# Side-chain changes in a minibinder against a bacterial DAGKc domain-containing protein

The target is a bacterial DAGKc domain-containing protein: MKPFLVVNPRSAYGATARHFDSIVQAVRGAVGDVDHAFTERAMHAADLTREALRAGHDLVIAVGGDGTINEVVNGFFLPARPGEAPRPVRAGAALAMLPRGTGGDFRRSLQLDGDLVRCAARLNGERIAIDVGRVDYTTSAGSAASRYFINVGEVGIGAKVVEIANRSNKRLGGKITFRLASLRALASWRDVRIRVSFDGAPEEDLAVTTLVIANGKYFGGGMMVAPEARLDDGQFHVTIWSGYGLSDFVLKGSSMYDGSHVRLKGTRTRTARTIRVTSRDPVSPGIEADGERLGQLPATFTLLPGALQLVR

The starting minibinder is: MRFSSGRFFQFLFLFFDALRQYLEYQKKHGGKHISFSEFLSSFDDFFDSLEDDDDNSYDRLEEFLRRLFRR

The predicted pose of the binder on its target:
């Protein structure tokens, strides 16, 4: 075993950098001597992971939130290309994580808490093959692109609202509250209109508040969006919200955290391995994967069964 | 501040439930104790504090409101 740490030093509001020696000590206690590198830019964790795997490391430990984990996952493969099978950088290499910072959703599917010592103790534990998603999507410039993801893909109002909110924050120096950005976006609220094919079936016309394409169970800081999702069952669990309005946000809150919302009016679920989505609106809604805004429709979400080894 | 689709939906669920409870409290208590501006500011601080929290956000909302209504 030759472990390597990929560390986002800014995760947990900088606590990761301040406590780095403690993190290394805990890791060393579990898996022995460990090399490391710090991320410095978007997608840097993917590059560092590829370099580490090429250099002979067979365990890459992501230290950060869901964004860092996603980048590391992408580094287990050569850059994704639309429609192409994954090309591992190092066959049999495994991912592990020490969850830190803002993206605690994927860790919840592994029942990892925020305790450094308990998480580090699992690094030498059981390895499982997990399913990985690939989203083939359209960039804002109109070209084809791809990204791997392990938690959730999303199409709907949320991705558009995130774009508007992020733009507003930049213009105002980050002083606009999340509340003001969200309420401004709500003023233009309407379901997005899409056309969807599940597993090559005839297309369906849908109007959705959001379409969530889940491999993991959680998004949005612990909302159990897909209670039946499993990381190794060979399928996406798709949650479809249709016609959500103010009463839904008032009445369904607690049901999101125990997963019971899937049985309530306006929510449907199904499974699929391949999901092709196109826009019925003149302006395409945005798409997200693992909390990151990627681009727009058309998009195809493809499950890659057992594509990644994960230490749990 | 980083916005994601999931965080946006989390905000909507928590904010509108908090708003409902605030309005009920103000109606029951004559509307004099906590200004709407104070409610909004306190909620913004609460919501920002939820990142990296292992607890159920709904339990955290109930505790936030309990503290707010004691003022």
């Amino acid at each position: 075993m030759k472990p390597f740490l990929v560390v986002n030093p800014r995760s947990a509001y900088g606590a990761t950098a301040r406590h780095f020696d403690s993190i290394v000590q805990a890791v060393r206690g579990a898996v022995g001597d460990v090399d490391h590198a710090f991320t410095e830019r978007a997608m840097h964790a993917a590059d560092l992971t590829r370099e580490a795997l090429r250099a002979g490391h067979d365990l890459v430990i992501a230290v950060g939130g869901d964004g860092t984990i996603n980048e590391v996952v992408n580094g287990f493969f050569l850059p994704a290309r639309p429609g192409e099978a994954p090309r591992p950088v190092r066959a049999g290499a495994a991912l592990a994580m020490l969850p830190r910072g803002t993206g605690g959703d994927f860790r919840r599917s592994l029942q990892l808490d925020g305790d450094l010592v308990r998480c580090a103790a699992r690094l030498n534990g059981e390895r499982i093959a997990i399913d990985v998603g690939r989203v083939d999507y359209t960039t804002s410039a109109g070209s084809a692109a791809s990204r791997y993801f392990i938690n959730v893909g999303e199409v709907g109002i949320g991705a558009k609202v995130v774009e508007i909110a992020n733009r507003s924050n930049k213009r105002l120096g980050g002083k606009i509250t999340f509340r003001l950005a969200s309420l401004r976006a709500l003023a233009s609220w309407r379901d997005v209109r899409i056309r969807v094919s599940f597993d090559g079936a005839p297309e369906e016309d849908l109007a959705v508040t959001t379409l969530v394409i889940a491999n993991g169970k959680y998004f949005g800081g612990g909302m159990m969006v897909a209670p039946e999702a499993r990381l190794d069952d060979g399928q996406f669990h798709v949650t479809i919200w249709s016609g959500y309005g103010l009463s839904d946000f008032v009445l369904k809150g607690s049901s999101m955290y125990d997963g019971s919302h899937v049985r309530l009016k306006g929510t449907r679920t199904r499974t699929a391995r391949t999901i092709r989505v196109t826009s019925r609106d003149p302006v395409s809604p945005g798409i997200e994967a693992d909390g990151e805004r990627l681009g727009q429709l058309p998009a195809t979400f493809t499950l890659l069964p057992g594509a990644l080894q994960l230490v749990r | 501040m980083r916005f994601s689709s999931g965080r946006f939906f989390q905000f909507l669920f928590l904010f509108f439930d908090a708003l409902r409870q605030y309005l009920e409290y103000q109606k029951k208590h004559g509307g004099k104790h906590i200004s709407f501006s104070e409610f909004l500011s306190s909620f913004d601080d609460f919501f920002d504090s939820l990142e990296d929290d292992d607890d159920n956000s709904y339990d955290r909302l109930e505790e936030f409101l309990r503290r707010l209504f004691r003022r």

All structures and effects on binding described here come from computer prediction, not from laboratory measurement.

## The first helix and its flanking residues

What happens when the starting design takes F8A, Q10I, F15Y and S57V?

Predicted affinity falls sharply. In the starting design, binder F8 lies against target I157, V161, S182 and W189, while binder Q10 hydrogen-bonds to the target backbone at G220 and G221. Alanine removes the ring and isoleucine cannot make those bonds. Either could matter, but the candidate cannot be placed reliably on the target.

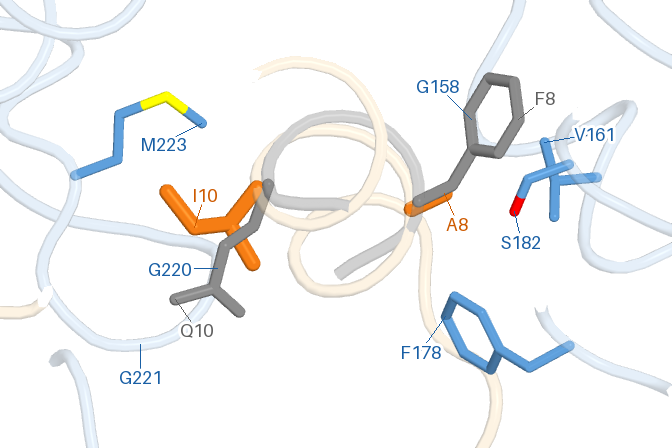
F8A and Q10I are shown with old side chains in gray, new ones in orange and target residues, including V161, S182 and G220, in blue. Only one of the repeated predictions is pictured each time, with dashes for its possible hydrogen bonds; the text counts only contacts that most of the models share.

How does the starting design fare with R7D and F36L?

It is predicted to bind better, and this candidate becomes the baseline. Binder position 7 touches target F178 before and after, while position 36 has no lasting contact. The binder's opening loop gains backbone hydrogen bonds to target N166 and N169, which may explain the benefit, though neither replacement can be credited alone.

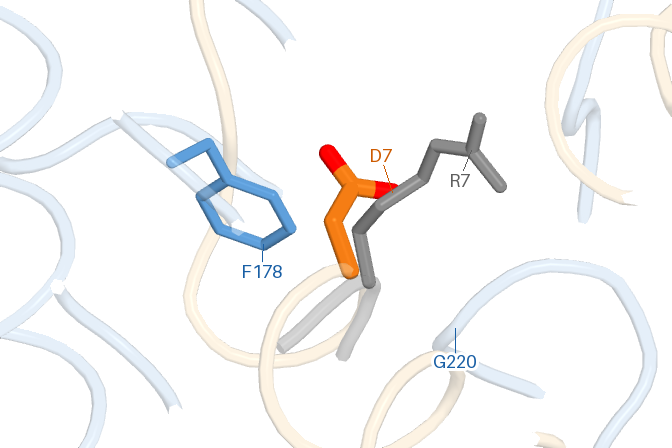
R7D is shown with target F178 and G220.

What do S5T, F11L, F16I and D17N do to this baseline?

They are expected to hurt badly. Binder S5 hydrogen-bonds to target E154, and binder F16 covers a hydrophobic patch of target L183, L186, L246, F249 and V250. Threonine and isoleucine branch near the backbone and may suit this helix poorly, but the modelled complex is too uncertain to show new contacts.

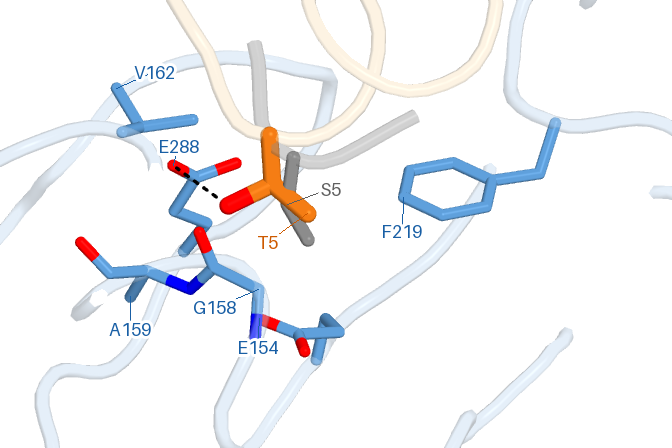
S5T appears among target E154, G158 and E288.

How does the first helix take F13H and L14Y?

The candidate is a far poorer predicted binder. Binder F13 nestles among target residues including M223, W241, F249 and M256. Histidine gives these up, touching target Y257 and hydrogen-bonding to the G253 backbone, while binder position 14 loses its contact with Y257. A polar bond seems a poor trade for hydrophobic burial.

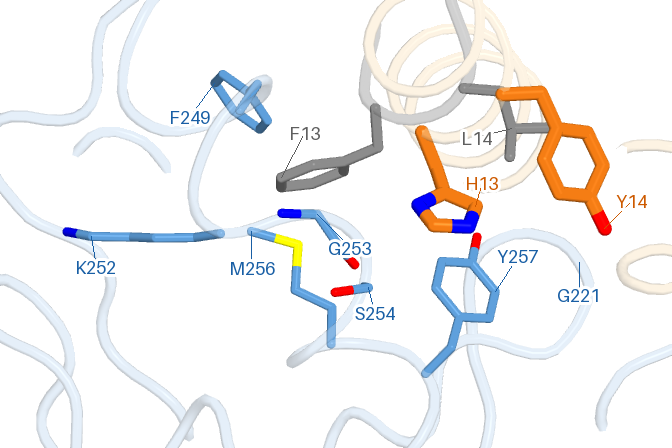
F13H and L14Y are drawn with target F249, G253, M256 and Y257.

What follows from F3E, L14M, F16W and S57P?

Predicted affinity falls. Binder E3 lacks the earlier backbone bond to target N166, and P57 loses serine's bond to target G221. Despite its size, binder W16 keeps only target L186 and L246 from the hydrophobic patch, so shape may count for more than bulk there.

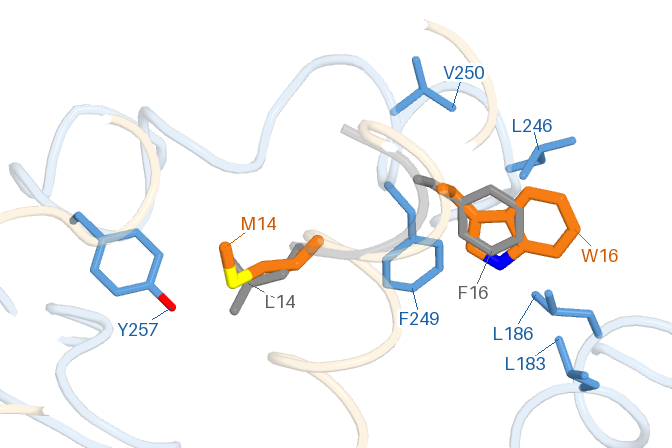
F16W and L14M are shown with target L186, L246, F249 and Y257.

What is the effect of F13L, D48K, N56S and Y58N?

The predicted effect is strongly negative. The binder shifts on the target, and its L13 misses target W241, Y244 and F249, which phenylalanine reaches. D48K removes salt bridges to target K175 and R179, and its positive charge may repel them.

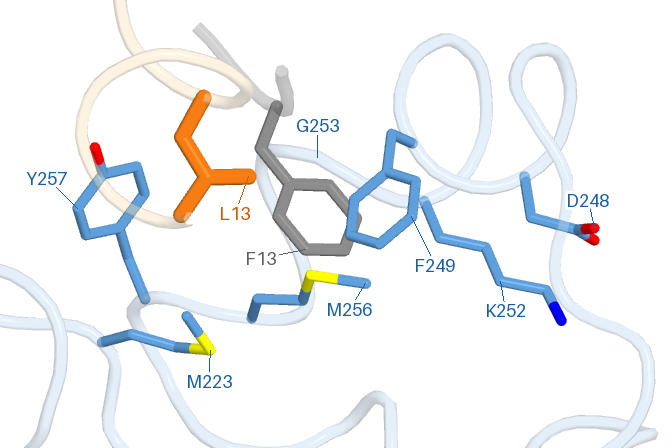
F13L appears with target M223, F249, G253 and M256.

## The surface around target S182 and W189

How do F8W and F47L compare with the baseline?

The candidate is predicted to bind worse. Binder W8 keeps most of phenylalanine's neighbors and adds a hydrogen bond to target S182, while F47L loses only a glancing contact with target R179. Binder L12 and R20 also lose contacts, so the larger ring may disturb the helix's seating.

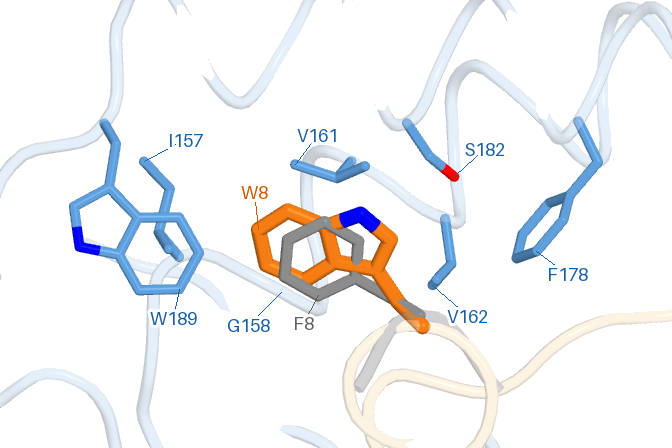
F8W is drawn among target V161, F178, S182 and W189.

What about F3Y, F8L, Q26E and D44S together?

Predicted affinity rises, and all four replacements pass into the baseline. Binder L8 still meets target V161, F178, S182 and W189, and binder Y3 retains the backbone bond to target N166. Binder S44 holds target R179 by a hydrogen bond instead of a salt bridge, while position 26 makes no stable contact. Leucine may fit more comfortably than a ring, but the contacts do not single out a cause.

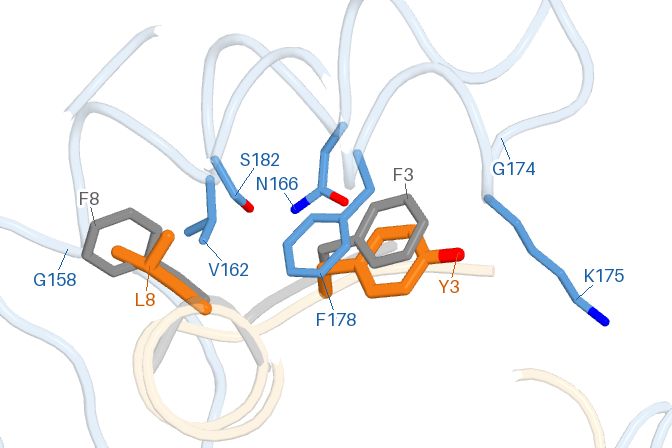
F8L and F3Y are shown with target N166, G174, F178 and S182.

How does the new baseline respond to L12E and D53I?

It is predicted to bind much worse. Binder L12 sits between target S182, W189 and F249, whereas glutamate touches only F249. Binder I53 merely grazes the target, so a charge placed among aromatic rings is the likelier cause.

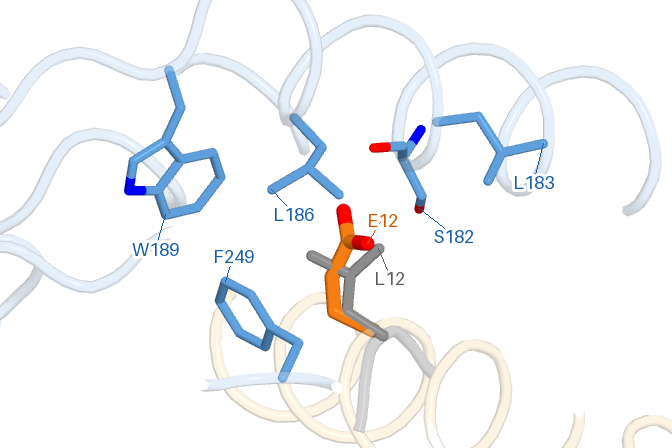
L12E appears with target S182, W189 and F249.

## The target's strands and glycine-rich loop

What comes of S5Y and F9V?

The predicted effect is large and negative. Binder Y5 gains a hydrogen bond to the backbone of target T209, but V9 loses phenylalanine's contacts with target W189, T209, T210 and F249. Valine probably underfills this pocket, and tyrosine may crowd the space beside target G158.

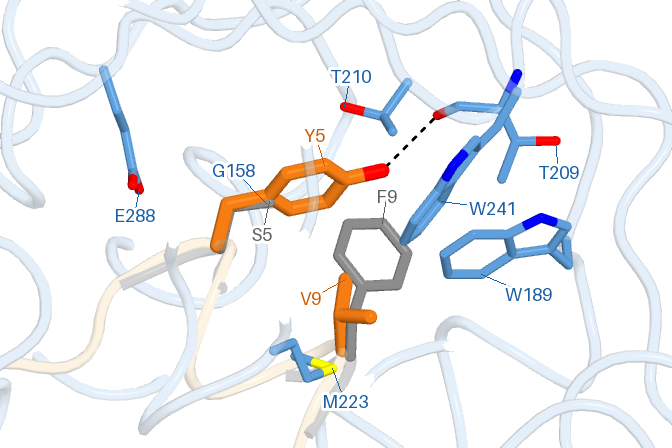
S5Y and F9V are drawn with target G158, T209, T210 and W241.

Do R2K and Q10R change the prediction?

Yes, they are expected to hurt. Binder R10 rests against target G220, G221 and M223 but lacks glutamine's hydrogen bonds to the backbone, and binder K2 only brushes target N166. Glycines leave their backbone accessible, which seems to suit a glutamine amide.

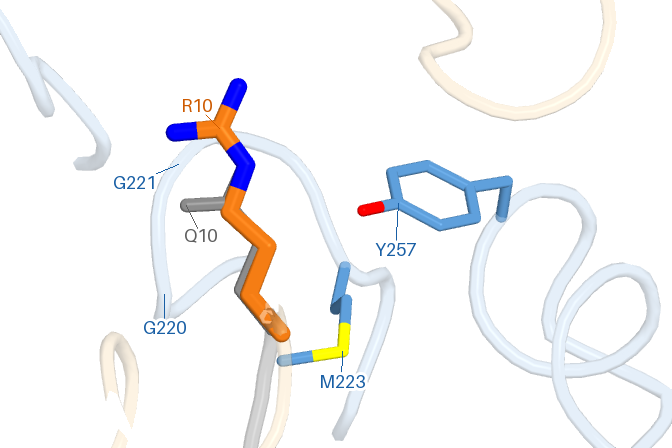
Q10R is shown with target G220, G221 and M223.

## The hydrophobic patch around target F249

Where do Y3W, L12F, R20K and Y58R leave the design?

Predicted affinity drops steeply. Binder F12 keeps leucine's partners and adds target L183, but binder L8 loses target S182 and W189. Hydrogen bonds from binder positions 3 and 20 to target N166 and V250 also disappear, so the damage may have several sources.

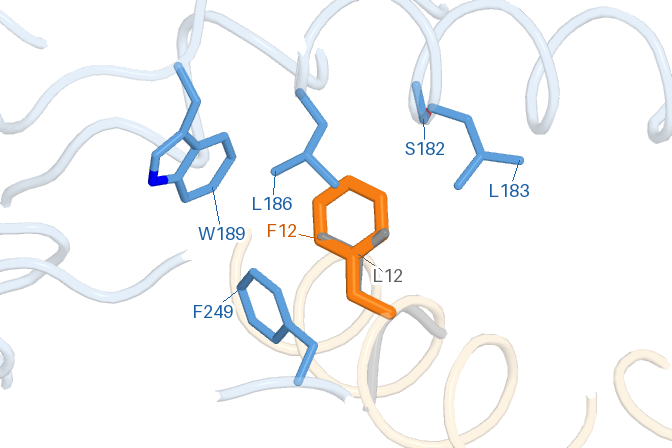
L12F appears among target S182, L183, W189 and F249.

How does a candidate with L14M, F16M, E51D and D53E fare?

It is a poorer predicted binder. Binder M16 holds most of the hydrophobic patch but loses target L183. Binder D51 lacks glutamate's hydrogen bond to target Y13 and salt bridge to target K175, suggesting that reach matters as well as charge.

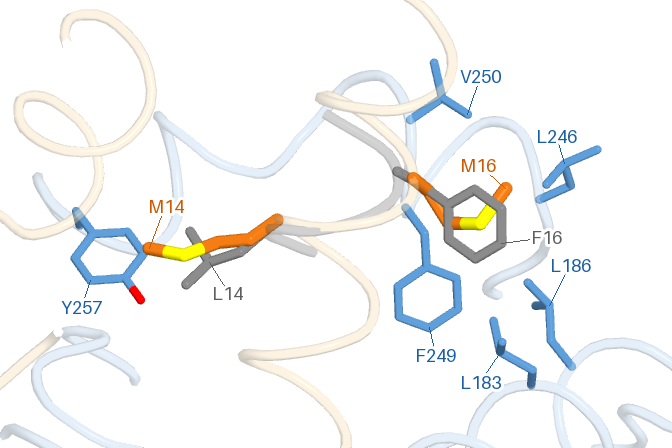
F16M and L14M are drawn with target L183, L186, V250 and Y257.

What if L12F is paired with Y58V?

The pair is expected to hurt greatly. Binder F12 touches the same target residues as leucine, while V58 keeps target Y257 but loses G253 and S254. Crowding at position 12 and lost coverage at position 58 are both plausible, and because both L12F candidates also replace Y58, the two cannot be separated.

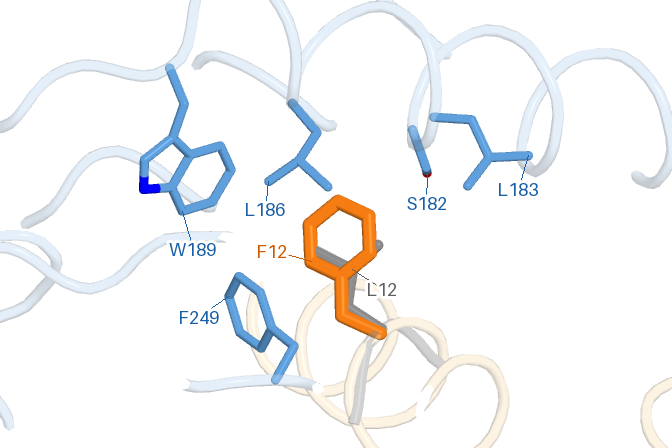
L12F is shown beside target S182, W189 and F249.

## The polar rim and the central helix

What do D54Y and D55E do in the binder's acidic loop?

Predicted affinity is about unchanged, and the baseline stays. Binder D54 forms a salt bridge with target R107. Tyrosine instead lies along target R107, D113 and G114 and hydrogen-bonds to the P99 backbone, which may offset the loss. Binder position 55 just skims target R108 either way.

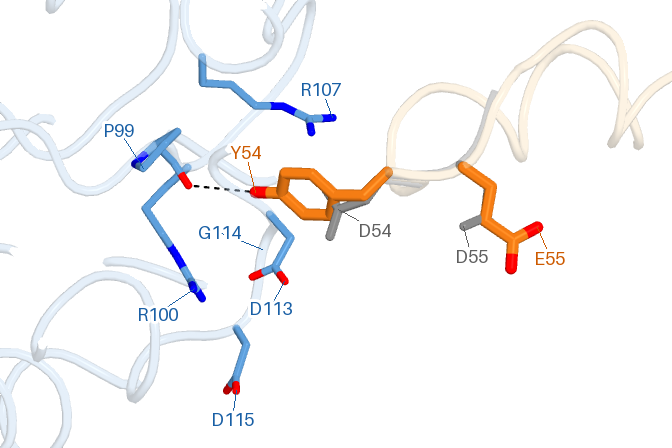
D54Y and D55E appear with target P99, R107, D113 and G114.

How do L8Y and E51L affect the baseline?

The candidate is predicted to bind far worse. Binder Y8 keeps leucine's partners and adds target G158, but brings bulk and a hydroxyl into a largely nonpolar site. Binder L51 cannot make glutamate's polar bonds to target Y13 and K175. Either replacement could be responsible.

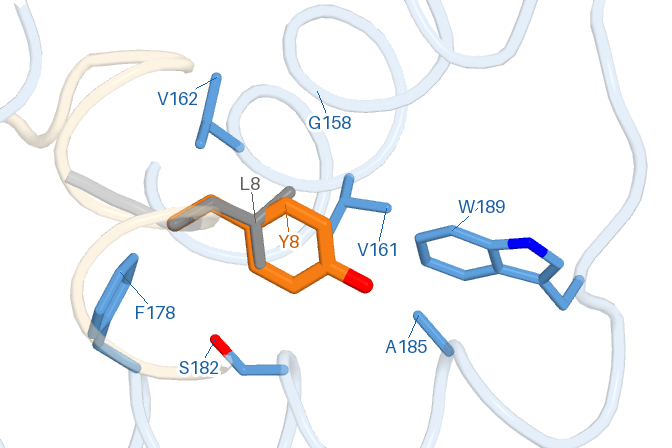
L8Y is drawn among target G158, V161, F178 and W189.

## The whole interface

The best design carries F3Y, R7D, F8L, Q26E, F36L and D44S, and is predicted to bind far better than the start: MRYSSGDLFQFLFLFFDALRQYLEYEKKHGGKHISLSEFLSSFSDFFDSLEDDDDNSYDRLEEFLRRLFRR

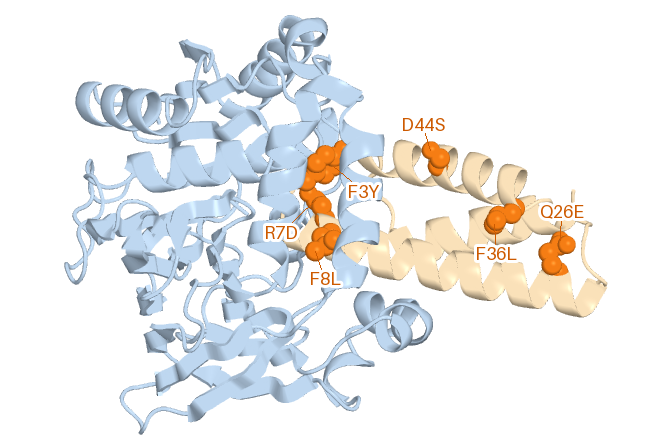
The final complex shows the target in pale blue and the binder in pale orange, with side chains that differ from the start as orange spheres.

What does this target want from a binder?

Because replacements come in groups, preferences at single positions are inferences. The predictions favor a hydrophobic face on the binder's first helix, with leucine at 8 and 12 against target S182 and W189, and phenylalanine at 9, 13 and 16 around target F249. Tyrosines at binder positions 3 and 58 extend the packing to target F178 and Y257.

Around this core, they favor a small serine at binder position 5, glutamine at 10 for the glycine-rich loop, and arginine at 20 for the backbone of target V250. Acidic side chains at binder positions 48 and 51 complement the target's basic K175 and R179, while the loop at 54 and 55 tolerates some change.

The predictions disfavor candidates that put polar or charged groups at binder positions 12 or 13, bulkier rings at 8, 12 or 16, or smaller side chains at 9, 13, 16 or 58, as well as those that break the salt bridges at 48 and 51.